What a DUF3168 domain asks of an antibody

An arginine is the most distinctive residue of this site. It sits on a helix, carries a positive charge, and is met from one side by two aromatic rings and a glutamate of the antibody's light chain. Around it lies a mostly small and nonpolar surface of glycines, alanines, serines and a few larger hydrophobic residues. The target is a DUF3168 domain-containing protein from Sphingomonadales. The binder is an antibody Fv, made of a heavy-chain domain (VH) and a light-chain domain (VL). Every structure and every outcome described here is computed; none has been measured in a laboratory.

Target sequence: MSAMALQAALVTALSARLGTMVSGIFDGPPVRAAFPYVSIGGWASGDWSHKTGRGREHRLAVTIWDDGGRPGRLHGLMAEAEAAIEGIGEIAGAELASIAFVRSRIIRDADGPWAGIIEYRVRVAG

Starting design: VH: DVQLQESGPSLVKPSQTLSLTCSVTGDVGTIHNVSWIRKFPGNRLEYMGYVFYDGYAGYNPSLKSRISITRDTSKNQYYLDLNSVTTEDTATYYCANLNGGYWGQGTLVTVSA VL: DIVLTQSPATLSVTPGNSVSLSCRASQSVSTFLHWYQQKSHESPRLLIKFASESLSGIPSRFSGSGSGTDFTLSINSVETEDFGMYFCQQSYSQPVTFGGGTKLEIK

Residues are numbered sequentially along each chain as shown. The arginine is Arg73 of the target. In the starting model, VL Phe32 and VL Phe50 pack against it, and VL Glu53 forms a salt bridge with it. VH covers the neighboring loops and the start of a helix, from Val11 to Thr20 and from Ser23 to Ala34. The starting design is the first working design, and each trial is compared with the working design of its moment.

Problem: VL Phe50 sits in CDR-L2. What happens in the first trial, with the replacement Phe50Tyr, which keeps the ring and adds a hydroxyl?

Solution: The variant ranks far lower, and the working design stays as it is. Phe50 packs on the target's Pro36 and Arg73. With Tyr50, the prediction no longer settles on a confident placement, so there are no new contacts to read. The added polar group may suit this packed spot poorly, but the contacts alone don't explain so large an effect.

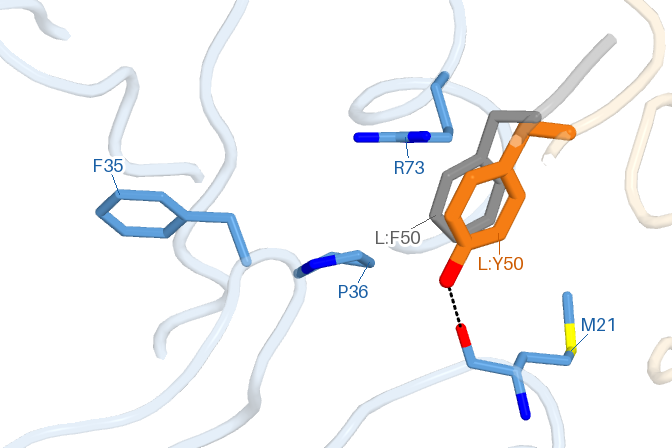
VL Phe50Tyr, with the old side chain in gray, the new one in orange and target residues Met21, Phe35, Pro36 and Arg73 in blue. The close-ups each come from a single predicted structure, whose polar contacts are dashed; the discussion ignores those that don't recur across predictions.

Problem: Two light-chain positions change together in the next trial: Thr31Gln in CDR-L1 and Glu53Gly in CDR-L2. Can the site do without that glutamate if a longer polar residue is placed nearby?

Solution: The predicted effect is strongly negative, and neither replacement is kept. Thr31 makes only slight contact with Arg73, while Glu53 forms a salt bridge with it, despite lying close to the like-charged Asp67. The variant has no reliable modelled pose. Losing the negative charge opposite Arg73 is a plausible cause, though the trial doesn't separate the two changes.

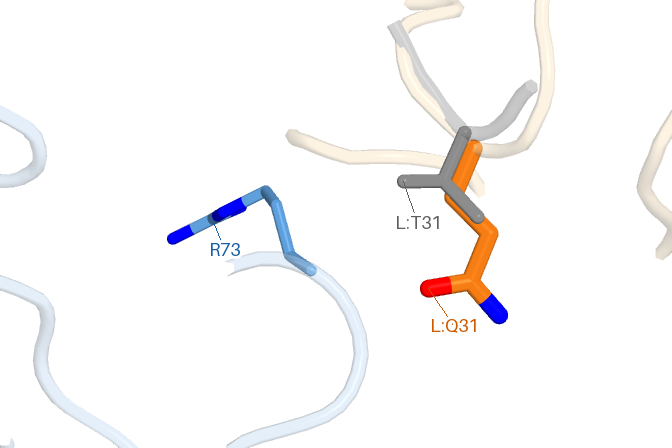
VL Thr31Gln, laid onto the earlier design's pose, with target residue Arg73.

Problem: VH Tyr56 lies in CDR-H2. Does its hydroxyl matter, or would the bare ring of Tyr56Phe serve equally well?

Solution: The two designs rank about level, so the working design keeps its tyrosine. Tyr56 packs on the target's Thr12 and Ser15, and Phe56 packs on the same pair. The ring appears to do most of the work here.

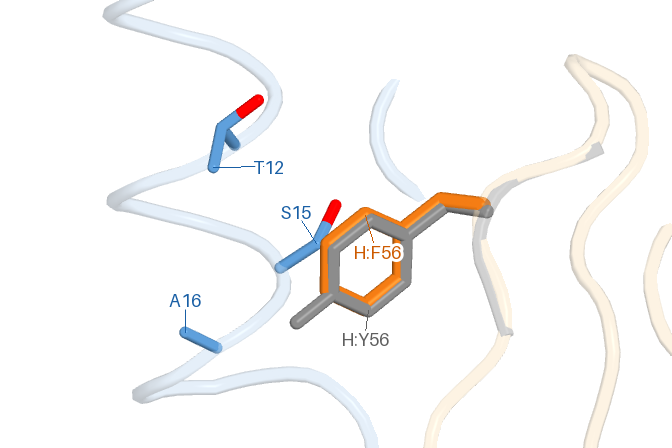
VH Tyr56Phe, with target residues Thr12, Ser15 and Ala16.

Problem: CDR-L3 now takes on two large aromatic residues, VL Ser91Trp and VL Val96Tyr. Is more ring surface useful beside the target's Thr20 and Met21?

Solution: This variant ranks far lower and is set aside. Ser91 makes a hydrogen bond to Thr20 through its own backbone, and Val96 packs on Thr20. Afterwards Trp91 packs on Thr20 and Met21, and Tyr96 hydrogen-bonds to the backbone of Thr20. The whole pose shifts, however: VL Gln94 loses its hydrogen bond to the backbone of Ala16 and its packing on Thr20, and VH Phe52 loses Gly24. The added bulk probably forces the chains to sit differently, at the expense of contacts elsewhere.

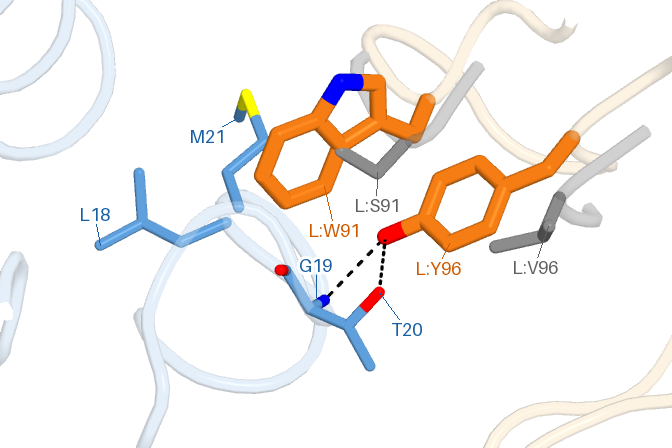
VL Ser91Trp and Val96Tyr, with target residues Leu18, Gly19, Thr20 and Met21.

Problem: One replacement in each chain comes next: VH Phe52Glu in CDR-H2 and VL Gln94Leu in CDR-L3. What follows when a hydrophobic residue turns acidic and a polar one turns hydrophobic?

Solution: There is no clear change in rank, and the working design is retained. Phe52 packs on Gly19, Gly24 and Ile25; Glu52 gives that up for a hydrogen bond to Ser15. Gln94 hydrogen-bonds to the backbone of Ala16 and packs on Thr20, whereas Leu94 only grazes Thr20. Elsewhere, VL Tyr92 gains a hydrogen bond to Glu80 and VH Tyr56 gains packing on Ala16, while VH Thr30 loses its packing on Arg32 and VH His32 its packing on Ala33. Gains and losses seem to balance, but the pair can't show what either replacement does alone.

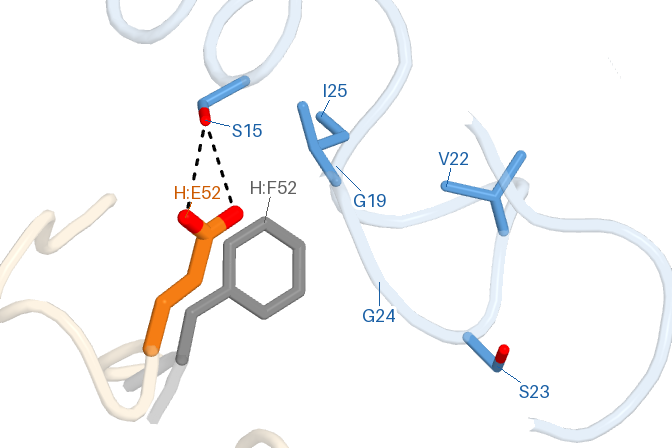
VH Phe52Glu, with target residues Ser15, Gly19, Val22, Ser23, Gly24 and Ile25.

Problem: VL Phe50 comes up again, this time as Phe50Val. Is a smaller hydrophobic side chain enough?

Solution: It ranks far lower, so Phe50 remains. The phenylalanine's packing on Pro36 and Arg73 has no confident counterpart in the valine model. Valine is hydrophobic but smaller and has no ring, so it likely covers less of this surface.

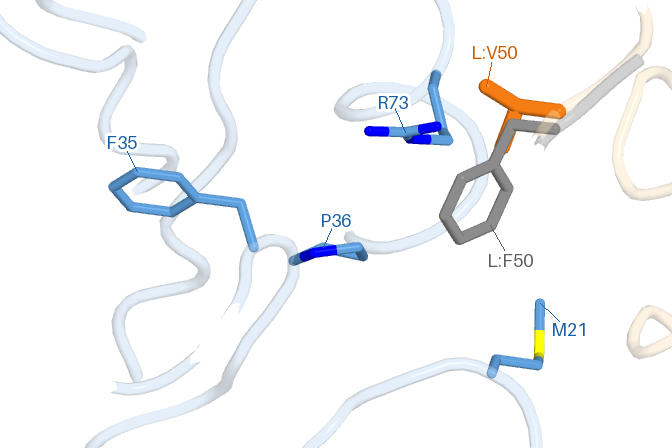
VL Phe50Val, laid onto the earlier design's pose, with target residues Met21, Phe35, Pro36 and Arg73.

Problem: The other aromatic residue beside the arginine is VL Phe32, in CDR-L1. How does Phe32Ile fare, with its hydrophobic character kept and its ring removed?

Solution: The predicted effect is strongly negative, and the working design doesn't change. Phe32 packs on Met21, Arg73 and Leu77. The isoleucine variant yields no dependable pose, which suggests that greasiness without an aromatic ring isn't sufficient here.

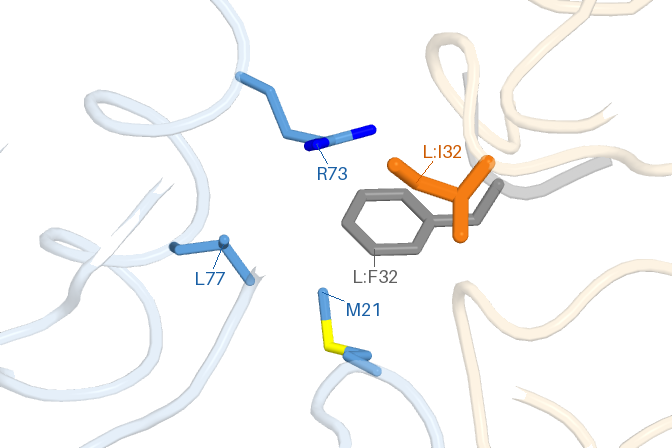
VL Phe32Ile, laid onto the earlier design's pose, with target residues Met21, Arg73 and Leu77.

Problem: VH Asn99 is in CDR-H3. Would Asn99Lys, longer and positively charged, find a place against the target?

Solution: It ranks far lower, and the asparagine stays. Asn99 packs on Ser23, and the lysine variant can't be placed with confidence. The extra length or the charge may be hard to accommodate, but the model doesn't say which.

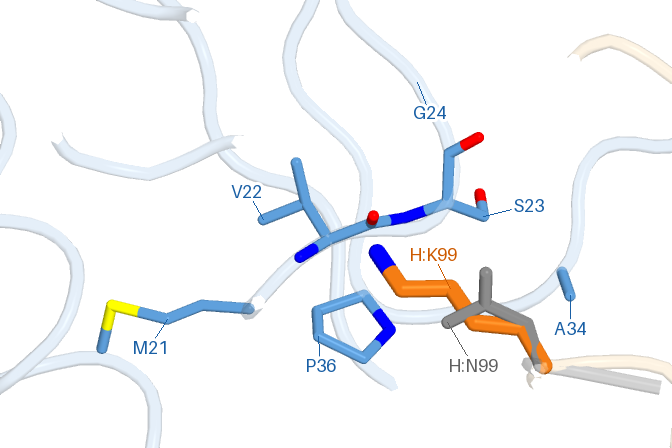
VH Asn99Lys, laid onto the earlier design's pose, with target residues Met21, Val22, Ser23, Gly24, Ala34 and Pro36.

Problem: Next to it in CDR-H3 is VH Gly100, which has no side chain to offer. What does Gly100Leu do?

Solution: It ranks higher, and the leucine is carried forward in a new working design. Gly100 has no steady contact with the target, whereas Leu100 packs on Ala34. Placing a hydrophobic side chain against a nonpolar alanine is a likely source of the predicted gain.

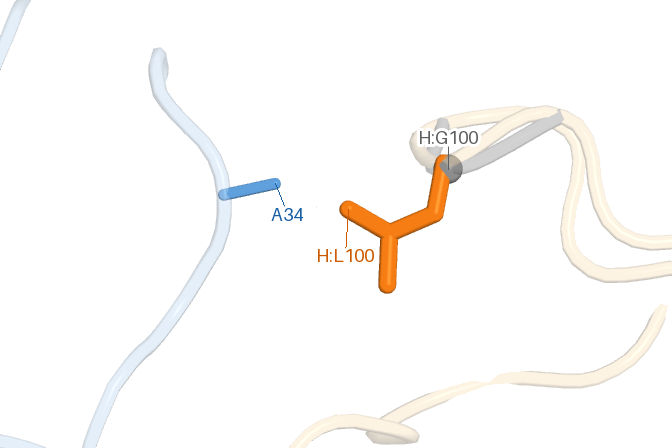
VH Gly100Leu, with target residue Ala34.

Problem: On this leucine-bearing design, two replacements are made at once: VH Gly29Asp in CDR-H1 and VL Tyr92Phe in CDR-L3. Does either chain profit?

Solution: The rank is essentially unchanged, and neither replacement is adopted. Both Gly29 and Asp29 come only lightly near Val31 and Arg32. Tyr92 packs on Met21, and so does Phe92. With the contacts so alike, a level result is unsurprising.

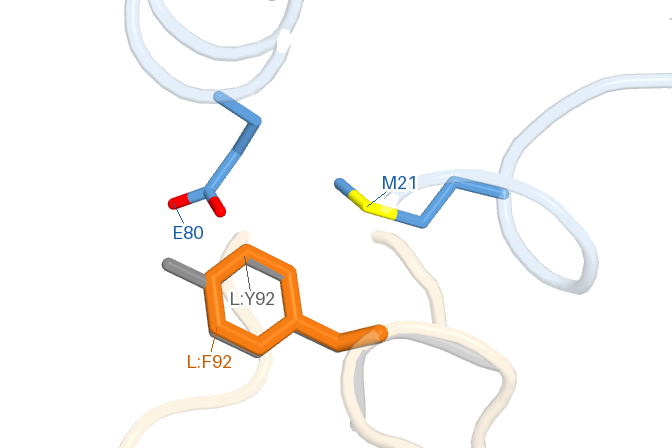
VL Tyr92Phe, with target residues Met21 and Glu80.

Problem: VH position 29 is changed again, now as Gly29Ile, together with VH Tyr50Phe in CDR-H2. Do two more hydrophobic side chains help the heavy chain?

Solution: The predicted effect is positive, and both replacements enter the working design. Gly29 merely brushes Val31 and Arg32, while Ile29 packs on Val31. Position 50 packs on Gly19 and Thr20 before and after. The new hydrophobic contact at Val31 is the visible difference, though the trial can't assign the gain to one replacement.

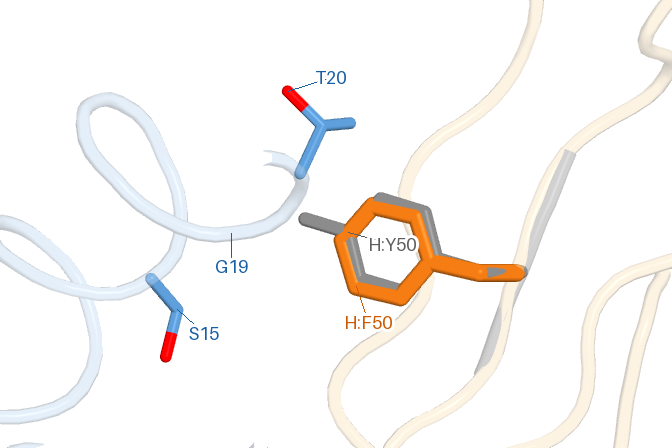
VH Tyr50Phe, with target residues Ser15, Gly19 and Thr20.

Problem: VL Phe32 is tested with a polar side chain, Phe32Gln. Can an amide stand in for the ring?

Solution: No; the variant ranks far lower, and Phe32 is kept. The packing on Met21, Arg73 and Leu77 is not replaced by any confident arrangement. Glutamine is polar and lacks a ring, a likely mismatch for Met21 and Leu77.

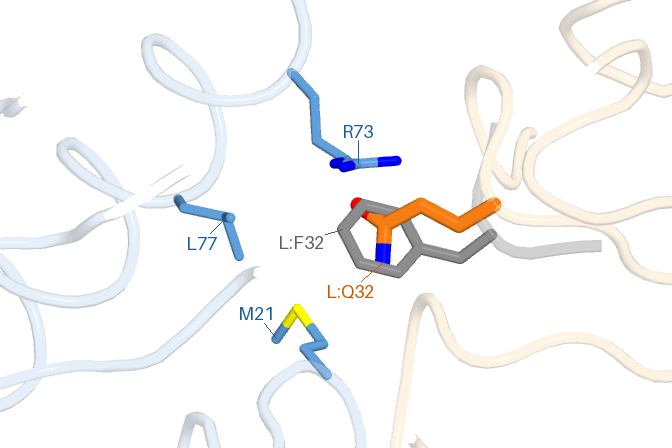
VL Phe32Gln, laid onto the earlier design's pose, with target residues Met21, Arg73 and Leu77.

Problem: The same light-chain position now becomes tyrosine, Phe32Tyr, alongside VH Asn33Asp in CDR-H1. How do a retained ring and a new negative charge do together?

Solution: The pair ranks far lower, and the working design stands. VH Asn33 uses its side chain to hydrogen-bond to the backbone of Ser23, and VL Phe32 packs as before. Neither new residue has a trustworthy modelled position. The added charge or the added hydroxyl could be at fault, and nothing here separates them.

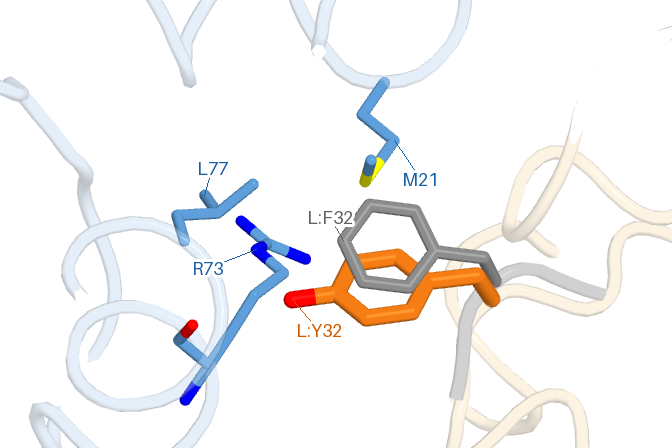
VL Phe32Tyr, laid onto the earlier design's pose, with target residues Met21, Arg73 and Leu77.

Problem: Two heavy-chain positions turn aliphatic: VH Asn33Ile in CDR-H1 and VH Tyr56Leu in CDR-H2. Will hydrophobic bulk make up for what is removed?

Solution: The predicted effect is strongly negative, and both original residues remain. Asn33 gives up its hydrogen bond to the backbone of Ser23, and Ile33 only skims Gly19 and Ser23. Tyr56 packs on Ser15 and Ala16 in this working design; Leu56 touches Val11, Thr12 and Ser15 weakly. VH Phe50 also loses Gly19, while VL Gln94 gains a hydrogen bond to the backbone of Ser15. The lost polar contact and the lost ring are both plausible causes.

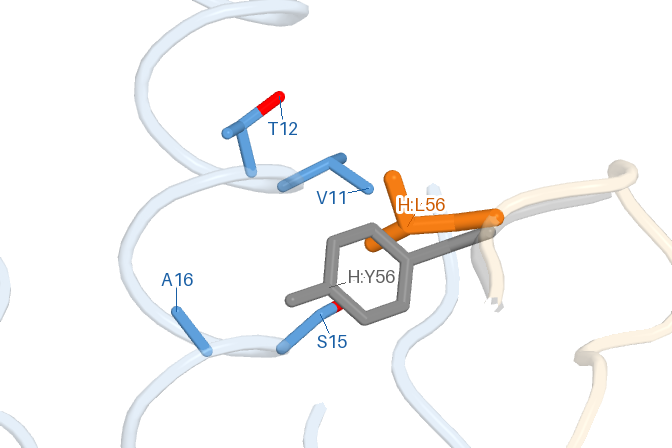
VH Tyr56Leu, with target residues Val11, Thr12, Ser15 and Ala16.

Problem: Two neighbors in CDR-H2 both become glutamine, VH Tyr53Gln and VH Asp54Gln. What does the target make of them?

Solution: The variant ranks higher and becomes the working design. Position 53 has no steady target contact with either residue. Asp54 lies only loosely near Val11 and Ile25, whereas Gln54 packs on Val11 and hydrogen-bonds to Ser15. VH Phe52 also gains packing on Ile25, and VH Tyr56 on Thr12. The longer, uncharged side chain at 54 is the likelier contributor, but the two replacements were tested only together.

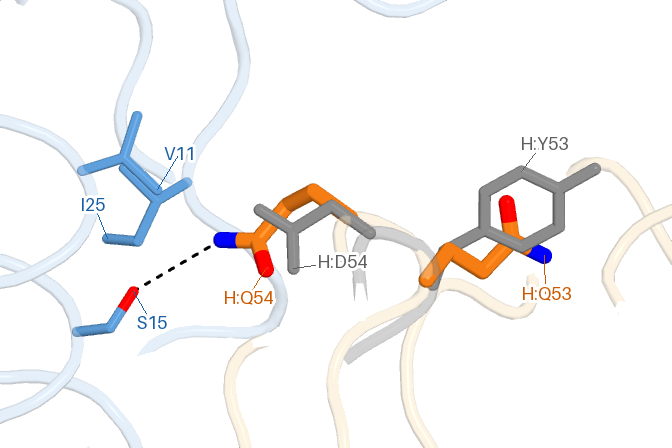
VH Asp54Gln and Tyr53Gln, with target residues Val11, Ser15 and Ile25.

This is the best design overall, and it ranks far higher than the start. It carries five replacements, all in VH: Gly29Ile, Tyr50Phe, Tyr53Gln, Asp54Gln and Gly100Leu. Its predicted interface is confident, yet whether it really binds is unknown.

Final design: VH: DVQLQESGPSLVKPSQTLSLTCSVTGDVITIHNVSWIRKFPGNRLEYMGFVFQQGYAGYNPSLKSRISITRDTSKNQYYLDLNSVTTEDTATYYCANLNLGYWGQGTLVTVSA VL: DIVLTQSPATLSVTPGNSVSLSCRASQSVSTFLHWYQQKSHESPRLLIKFASESLSGIPSRFSGSGSGTDFTLSINSVETEDFGMYFCQQSYSQPVTFGGGTKLEIK

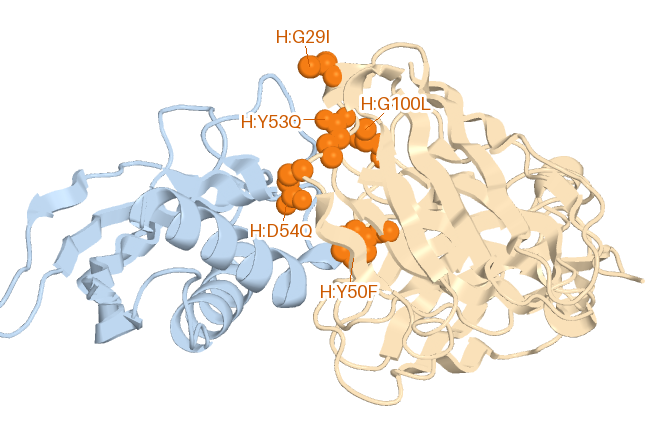
The whole final complex, with the target in pale blue, the binder in pale orange and the side chains that differ from the start as orange spheres.

What does this target want from a binder? Around Arg73, the predictions favor phenylalanine at VL 32 and VL 50. Valine and tyrosine both fail at 50, as do isoleucine and glutamine at 32; tyrosine at 32 was tried only beside another change. Keeping the acidic VL Glu53 opposite Arg73 also looks wise, though its loss was tested only in a pair.

On the heavy chain, the predictions favor modest hydrophobic side chains where glycine leaves a gap: leucine at VH 100 against Ala34 and, less certainly, isoleucine at VH 29 against Val31. An aromatic ring suits VH 56, with or without a hydroxyl. Glutamine at VH 54 is favored for reaching Val11 and Ser15, with its partner at 53 sharing the uncertainty. Asparagine is the safer choice at VH 33, where both alternatives came in pairs, and at VH 99, where lysine does badly.

Some places are more forgiving. VH 52 and VL 94 changed together without a clear loss, and VL 92 accepts phenylalanine in a pair that ranks level. What the predictions advise against is trading the rings beside Arg73 for other side chains, putting lysine at VH 99, and crowding VL 91 and 96 with large aromatics together.